The starting design was a 122-residue nanobody that sat across strands and loops of a CUB domain from the Drosophila melanogaster cubilin homolog.

Target sequence: CNGMLSAQSGRLRYPPEGTGYEHNAQCAWVIRTNESLVVNVTFNSFDVEDSTECRFDWLQINDGRSAAAQIIGRYCGNHLPHGGNIVSSGNQLYLWFRSDNSTAKEGFDLTWNSM

Starting design: EVQLVESGGGLVQPGGSLTLSCAASGSGYIVIITAWYRQAPGKKRELVAGIKRDGRAVYMDSVKGRFTISRDNAKNSVYLQMNSLRAEDTAVYYCAAVFQSIRNPLYRFVYWGQGTLVTVSS

Co-folded model of the target and the binder:
Amino acid sequence: CNGMLSAQSGRLRYPPEGTGYEHNAQCAWVIRTNESLVVNVTFNSFDVEDSTECRFDWLQINDGRSAAAQIIGRYCGNHLPHGGNIVSSGNQLYLWFRSDNSTAKEGFDLTWNSM
Amino acid sequence: EVQLVESGGGLVQPGGSLTLSCAASGSGYIVIITAWYRQAPGKKRELVAGIKRDGRAVYMDSVKGRFTISRDNAKNSVYLQMNSLRAEDTAVYYCAAVFQSIRNPLYRFVYWGQGTLVTVSS
Repeated sequence: CNGMLSAQSGRLRYPPEGTGYEHNAQCAWVIRTNESLVVNVTFNSFDVEDSTECRFDWLQINDGRSAAAQIIGRYCGNHLPHGGNIVSSGNQLYLWFRSDNSTAKEGFDLTWNSM
Repeated sequence: EVQLVESGGGLVQPGGSLTLSCAASGSGYIVIITAWYRQAPGKKRELVAGIKRDGRAVYMDSVKGRFTISRDNAKNSVYLQMNSLRAEDTAVYYCAAVFQSIRNPLYRFVYWGQGTLVTVSS
């Protein structure tokens, strides 16, 4: 559940089988496009265990190539992140997912394209 | 509130030229990228050319050497000069701009124009 996603567009579904995410997951993805473009992400679905300040399960999205980049947001619950759409400032977007040892939800499904 | 105005489409003979224009602006926002896309009937929308605020540009392979994208910061305008037009360039051309909020620089969105038809036929 990790990867460099370099196609001009695509879909990221986690978990890929749609049976709920694993306990104790640590997953990271980088979406990378042409250096003169930006990454435009649209969420199709999102369901991650809700908690105060998303301290148990989360999807965090950074505006850059790693967790050191500017954080756009950390998301949990069953509302689409960032109103359903996130646009990077540069050509890379970093996503990392963490789950604890308890209740798992359906995870997320997104598409991206280069702008 | 943002706005985006496209112009310049029309009918042209093969080998001819057209210039498309896109003026994109909004109070409280900067435009970080402006791009032209095109969509022919029955096909997916595809990137034609894009230009960053700093002037760096990208082109799809099939238009390199024939199309030039440029920007005029004073007019908040981006131009696509299309030369040596071919029948396969026939499509609706869309301007799209990525706006970034000045007050909240993490907030960005894509705003699309209504499209302008370019027809290349003899």

All structures and binding effects here, however plausible, were computed rather than measured. Numbering is sequential along each chain, not by an antibody scheme.

The binder's CDR1 residue Ile33 rested on target Leu37 and Val38. In CDR2, Lys52 and Val58 met the target loop from Glu35 to Leu37. In CDR3, Leu106 touched target Gln70, and Arg108 paired with target Asp63. Binder Val110 joined the framework residues Tyr37 and Trp112 around target Met115.

The first trial was Arg108Tyr+Phe109Val. Judged against the starting design, its predicted hold on the target was far looser. Binder Arg108 had formed a salt bridge with target Asp63, hydrogen-bonded to the backbone of target Val87, and lain along that residue, Ser88 and Ser89. Binder Phe109 had only grazed target Val87. The variant could not be placed reliably, so its contacts offered no explanation.

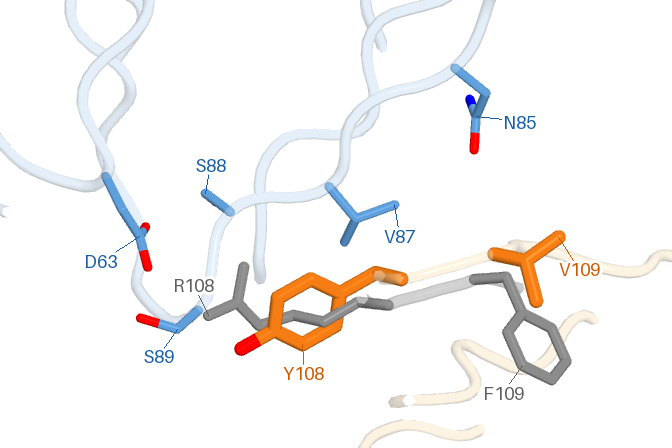
Arg108Tyr+Phe109Val near target Asp63, Val87 and Ser89, with old side chains in gray, new ones in orange and target residues in blue. Dashes in these pictures mark polar contacts in a single prediction; the discussion ignores those that don't recur across predictions.

With Arg108Tyr+Phe109Trp, the binder was predicted to bind far less avidly than the start. Again no trustworthy pose emerged. A small and a large residue at position 109 had fared alike, which cast suspicion on the shared tyrosine, although losing the phenylalanine could also have mattered.

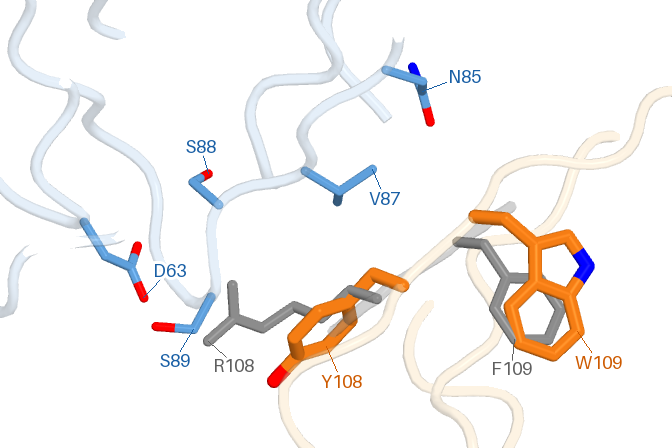
Arg108Tyr+Phe109Trp beside target Asp63 and Val87 to Ser89.

The Lys52Arg variant was predicted to bind more tightly than the start, and became the incumbent, the best design so far. The lysine had hydrogen-bonded to the backbone of target Glu35. The arginine kept the contact with target Ser36 but bonded to the backbone of target Ser89. Its longer reach and broader array of hydrogen-bond donors probably gave it more ways to meet these loops.

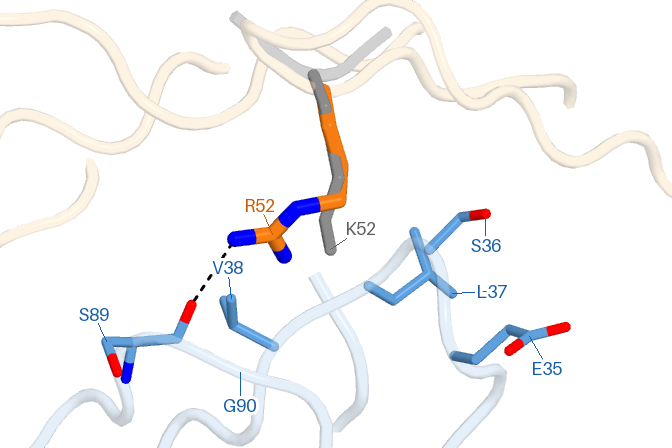
Lys52Arg with target Glu35, Ser36 and Ser89.

Arg108Tyr, made alone on that incumbent, lost predicted affinity. The tyrosine still leaned on target Val87 and Ser89, but made neither the salt bridge nor the backbone hydrogen bond. Contacts also shifted elsewhere, with binder Arg52 moving its bond from target Ser89 to Ser36. The rigid ring may have fitted poorly, so the loss could not simply be assigned to the missing charge.

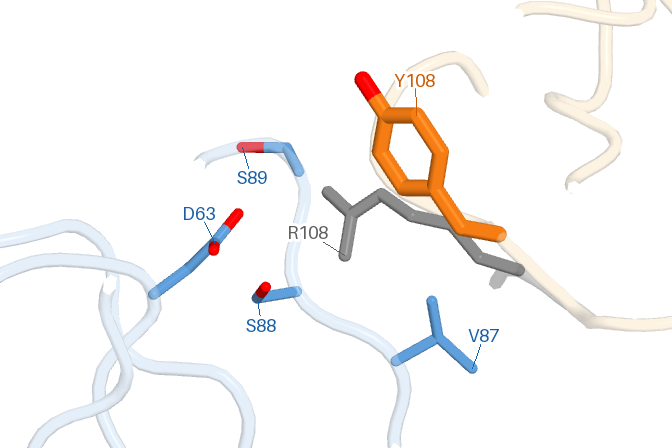
Arg108Tyr beside target Asp63, Val87, Ser88 and Ser89.

Val110Trp came out worse than the incumbent in predicted binding. The valine had touched target Met115, and the tryptophan reached target Asn40 and Asn113 as well. Touching more of a surface need not mean fitting it better, and the indole was perhaps too bulky for these strands.

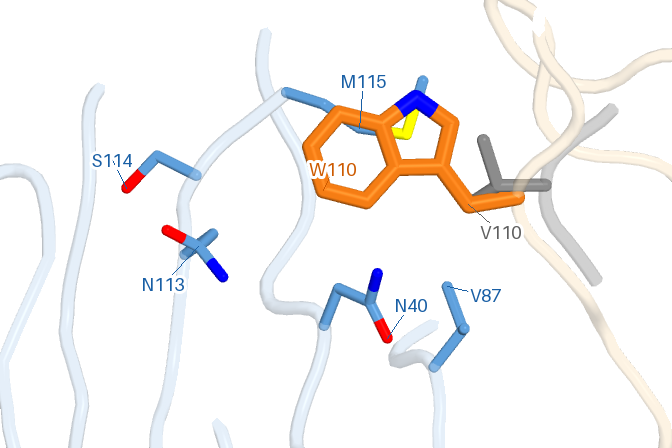
Val110Trp with target Asn40, Asn113 and Met115.

Within the binder, Ile33Asn+Thr34Ser increased the computed affinity, and both substitutions were carried forward. Where the isoleucine had only rested on target Leu37 and Val38, the asparagine hydrogen-bonded to the backbones of target Ser36 and Met115 while touching Val38 and Met115. An amide can both donate and accept hydrogen bonds, which suits a gap between two stretches of backbone. Binder position 34 made no lasting contact before or after, but the trial could not apportion the credit.

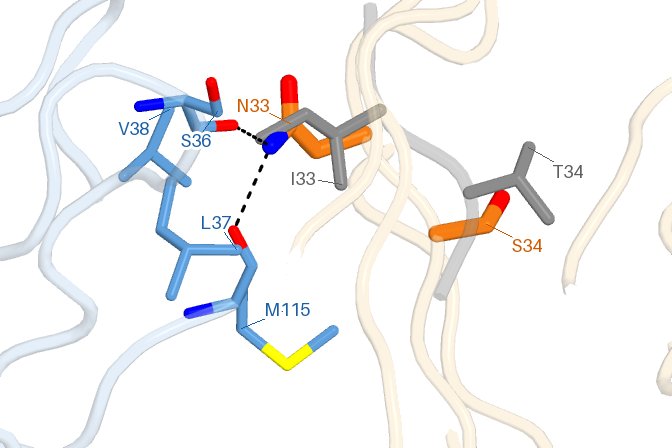
Ile33Asn+Thr34Ser with target Ser36, Leu37, Val38 and Met115.

Judged against this new incumbent, Asn33Arg+Arg103Leu had a far looser predicted hold. Binder Arg33 bonded to the backbones of target Ser36 and Ser89, but gave up the asparagine's links to target Met115. Binder position 103 had no stable contact in either form, so the visible disruption pointed toward position 33.

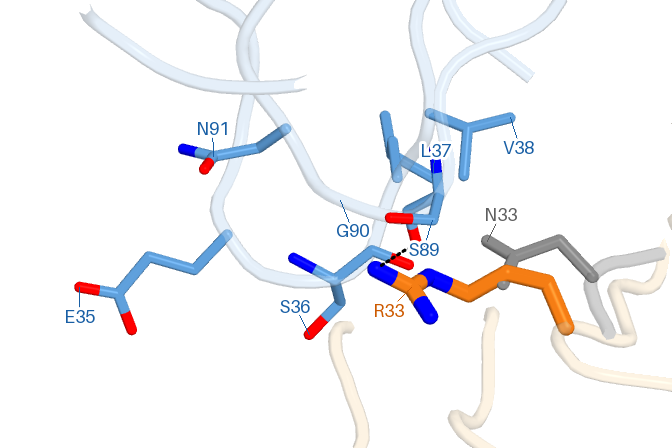
Asn33Arg among target Ser36, Val38 and Ser89.

With Asp54Ser, the binder was expected to bind much as before, and the incumbent stayed. Neither side chain steadily engaged the target, which probably explained why removing this CDR2 charge mattered so little.

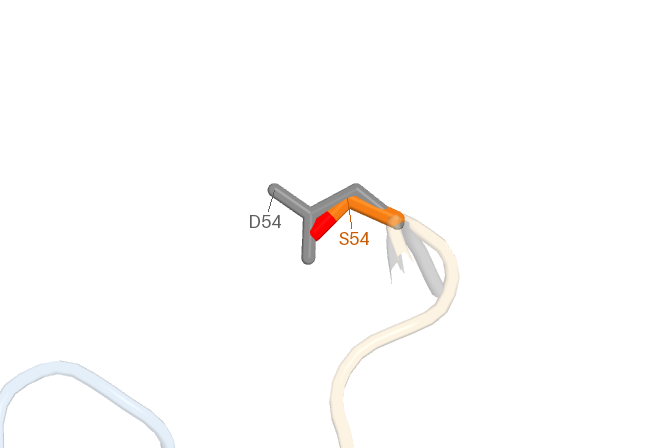
Asp54Ser, with no target residue near enough to be drawn.

The Ala96Leu variant was modelled as binding about as tightly as the incumbent, and was not kept. Both side chains touched target Met115. With leucine, binder Val98 lost its contacts with target Val87 and Met115 while others formed elsewhere, suggesting that the extra bulk merely redistributed the packing.

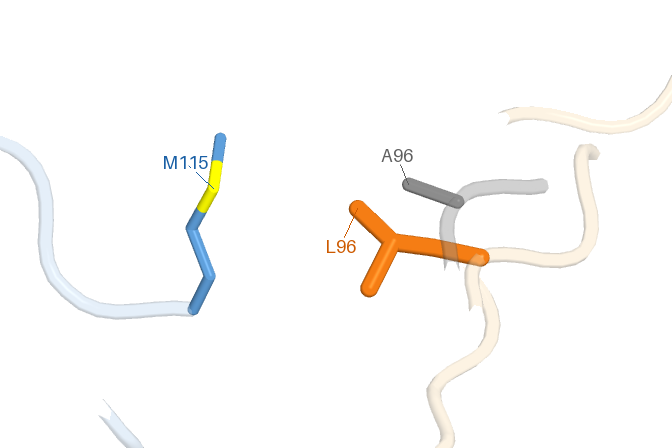
Ala96Leu next to target Met115.

The Arg108Leu variant roughly kept its predicted affinity, leaving the incumbent in place. The leucine lay against target Val87 and Ser89 without the arginine's salt bridge to target Asp63 or its backbone hydrogen bonds. Those polar links therefore seemed dispensable here, perhaps because a salt bridge often barely repays the cost of shedding water. An aliphatic chain may have supplied the useful packing more comfortably than tyrosine's ring had.

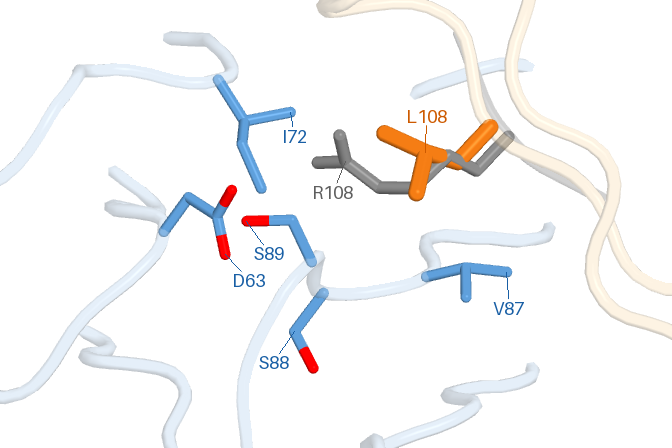
Arg108Leu with target Asp63, Ile72, Val87 and Ser89.

Arg52Leu+Arg108Leu, set against the incumbent, was predicted to bind far worse. Binder Arg52 had been resting on target Ser36, and binder Arg108 pairing with target Asp63, but the variant had no dependable pose to compare. Since Arg108Leu alone had been tolerated, the damage probably came from Arg52Leu or from removing both arginines together.

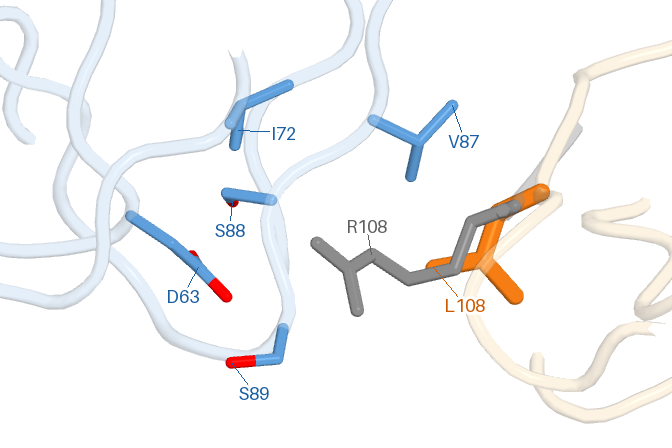
The Arg108Leu substitution of this pair, near target Asp63, Val87 and Ser89.

On its own, Asn33Arg greatly decreased the binder's computed affinity. The arginine retained the backbone bond to target Ser36 and the contact with target Val38, but again lost target Met115. This substitution thus sufficed for a large loss without Arg103Leu. The long, charged chain apparently could not reproduce the short amide's bridge.

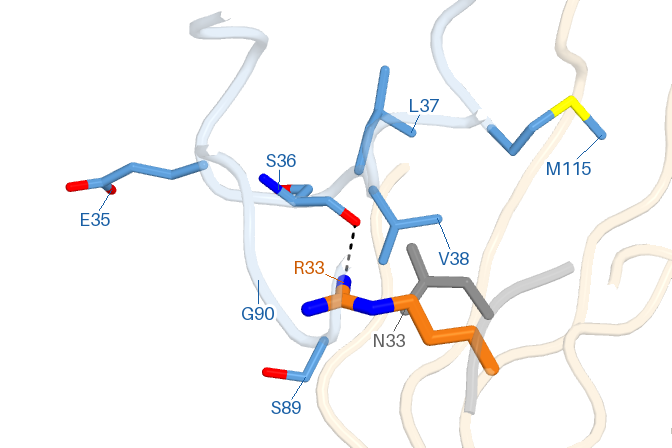
Asn33Arg with target Ser36, Val38 and Met115.

For Val110Gln, the predicted hold was far looser than the incumbent's. In this background the valine touched target Asn40 and Met115. The glutamine kept both contacts and added hydrogen bonds to target Asn40 and Asn113, so the contacts alone did not explain the result. Possibly the new bonds failed to repay burying a polar group. Together with the tryptophan trial, this suggested a preference for a compact, nonpolar residue.

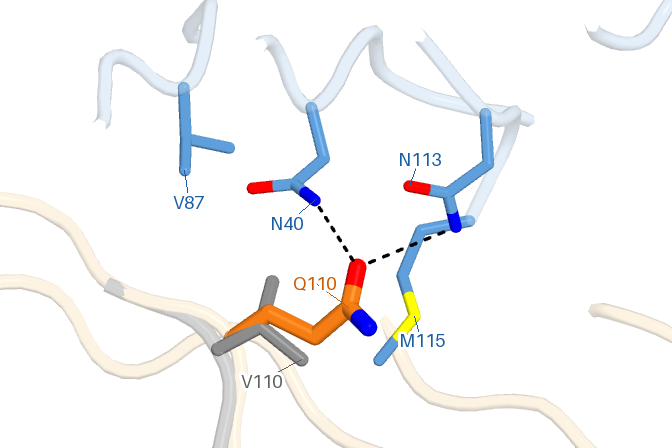
Val110Gln facing target Asn40, Asn113 and Met115.

With Val58Ala, the binder was predicted to bind more avidly, and this variant became the incumbent. The alanine touched target Asn34 and Leu37 just as the valine had, while binder Tyr37 regained a contact with target Met115. The smaller side chain may have let the binder settle more comfortably, though the local contacts showed no clear cause.

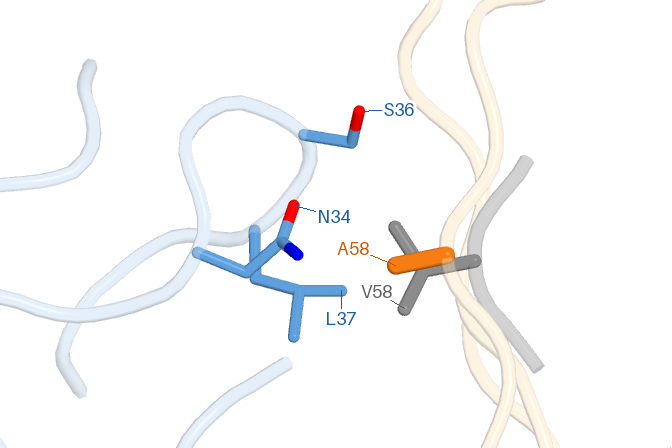
Val58Ala against target Asn34, Ser36 and Leu37.

The Arg56Lys variant was computed to bind about as tightly as that incumbent, and was not retained. The arginine had only brushed target Glu35 and Ser36, whereas the lysine formed a salt bridge with that glutamate. As at binder position 108, a charge pair seemed to be worth little by itself.

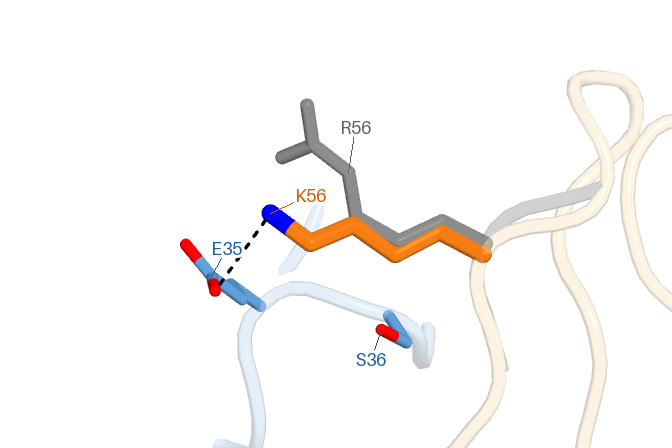
Arg56Lys near target Glu35 and Ser36.

The Arg52Thr variant lost predicted affinity. In the incumbent, the arginine hydrogen-bonded to the backbone of target Glu35 and lay against target Ser36. The threonine kept only the latter contact, presumably being too short to reach the backbone.

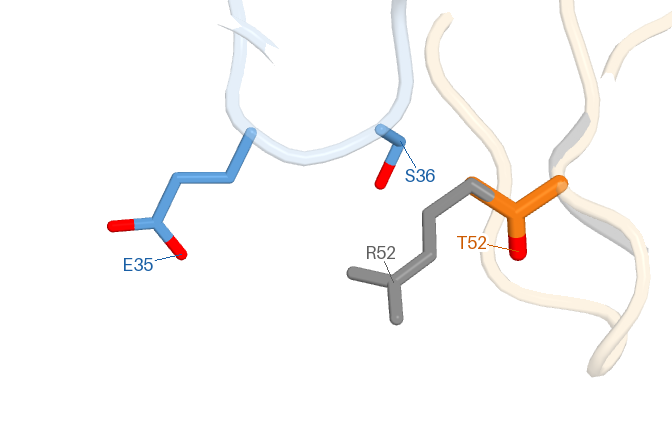
Arg52Thr beside target Glu35 and Ser36.

The best design overall therefore carried Ile33Asn+Thr34Ser+Lys52Arg+Val58Ala. It was predicted to bind far better than the start, with a confidently modelled interface.

Final design: EVQLVESGGGLVQPGGSLTLSCAASGSGYIVINSAWYRQAPGKKRELVAGIRRDGRAAYMDSVKGRFTISRDNAKNSVYLQMNSLRAEDTAVYYCAAVFQSIRNPLYRFVYWGQGTLVTVSS

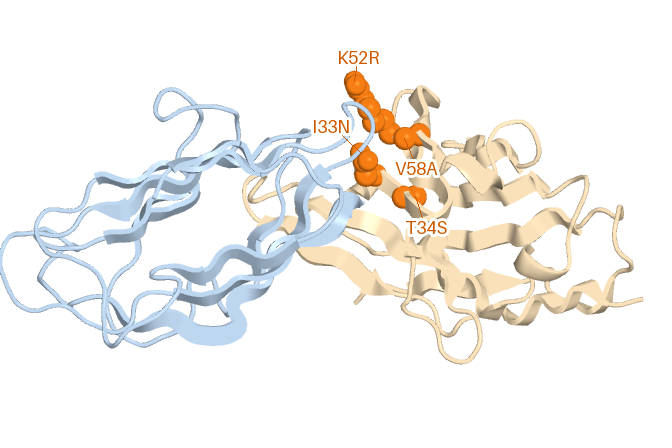
The whole final complex, with the target in pale blue, the binder in pale orange and the side chains that differ from the start as orange spheres.

The predictions favored a binder that surrounded target Met115 with nonpolar and aromatic side chains, here Ala35, Tyr37, Ala96, Val98, Val110 and Trp112, while hydrogen-bonding to the target's backbone. On the binder, they preferred a short amide at 33 (tested alongside Ser34) bridging target Ser36 and Met115, a long donor such as arginine at 52, a small residue at 58 and a compact hydrophobic one at 110. Position 108 accepted arginine or leucine against target Val87 and Ser89. They disfavored arginine at 33, threonine at 52, tyrosine at 108, tryptophan or glutamine at 110, and leucines at 52 and 108 together. Extra contacts and salt bridges did not in themselves improve predicted binding.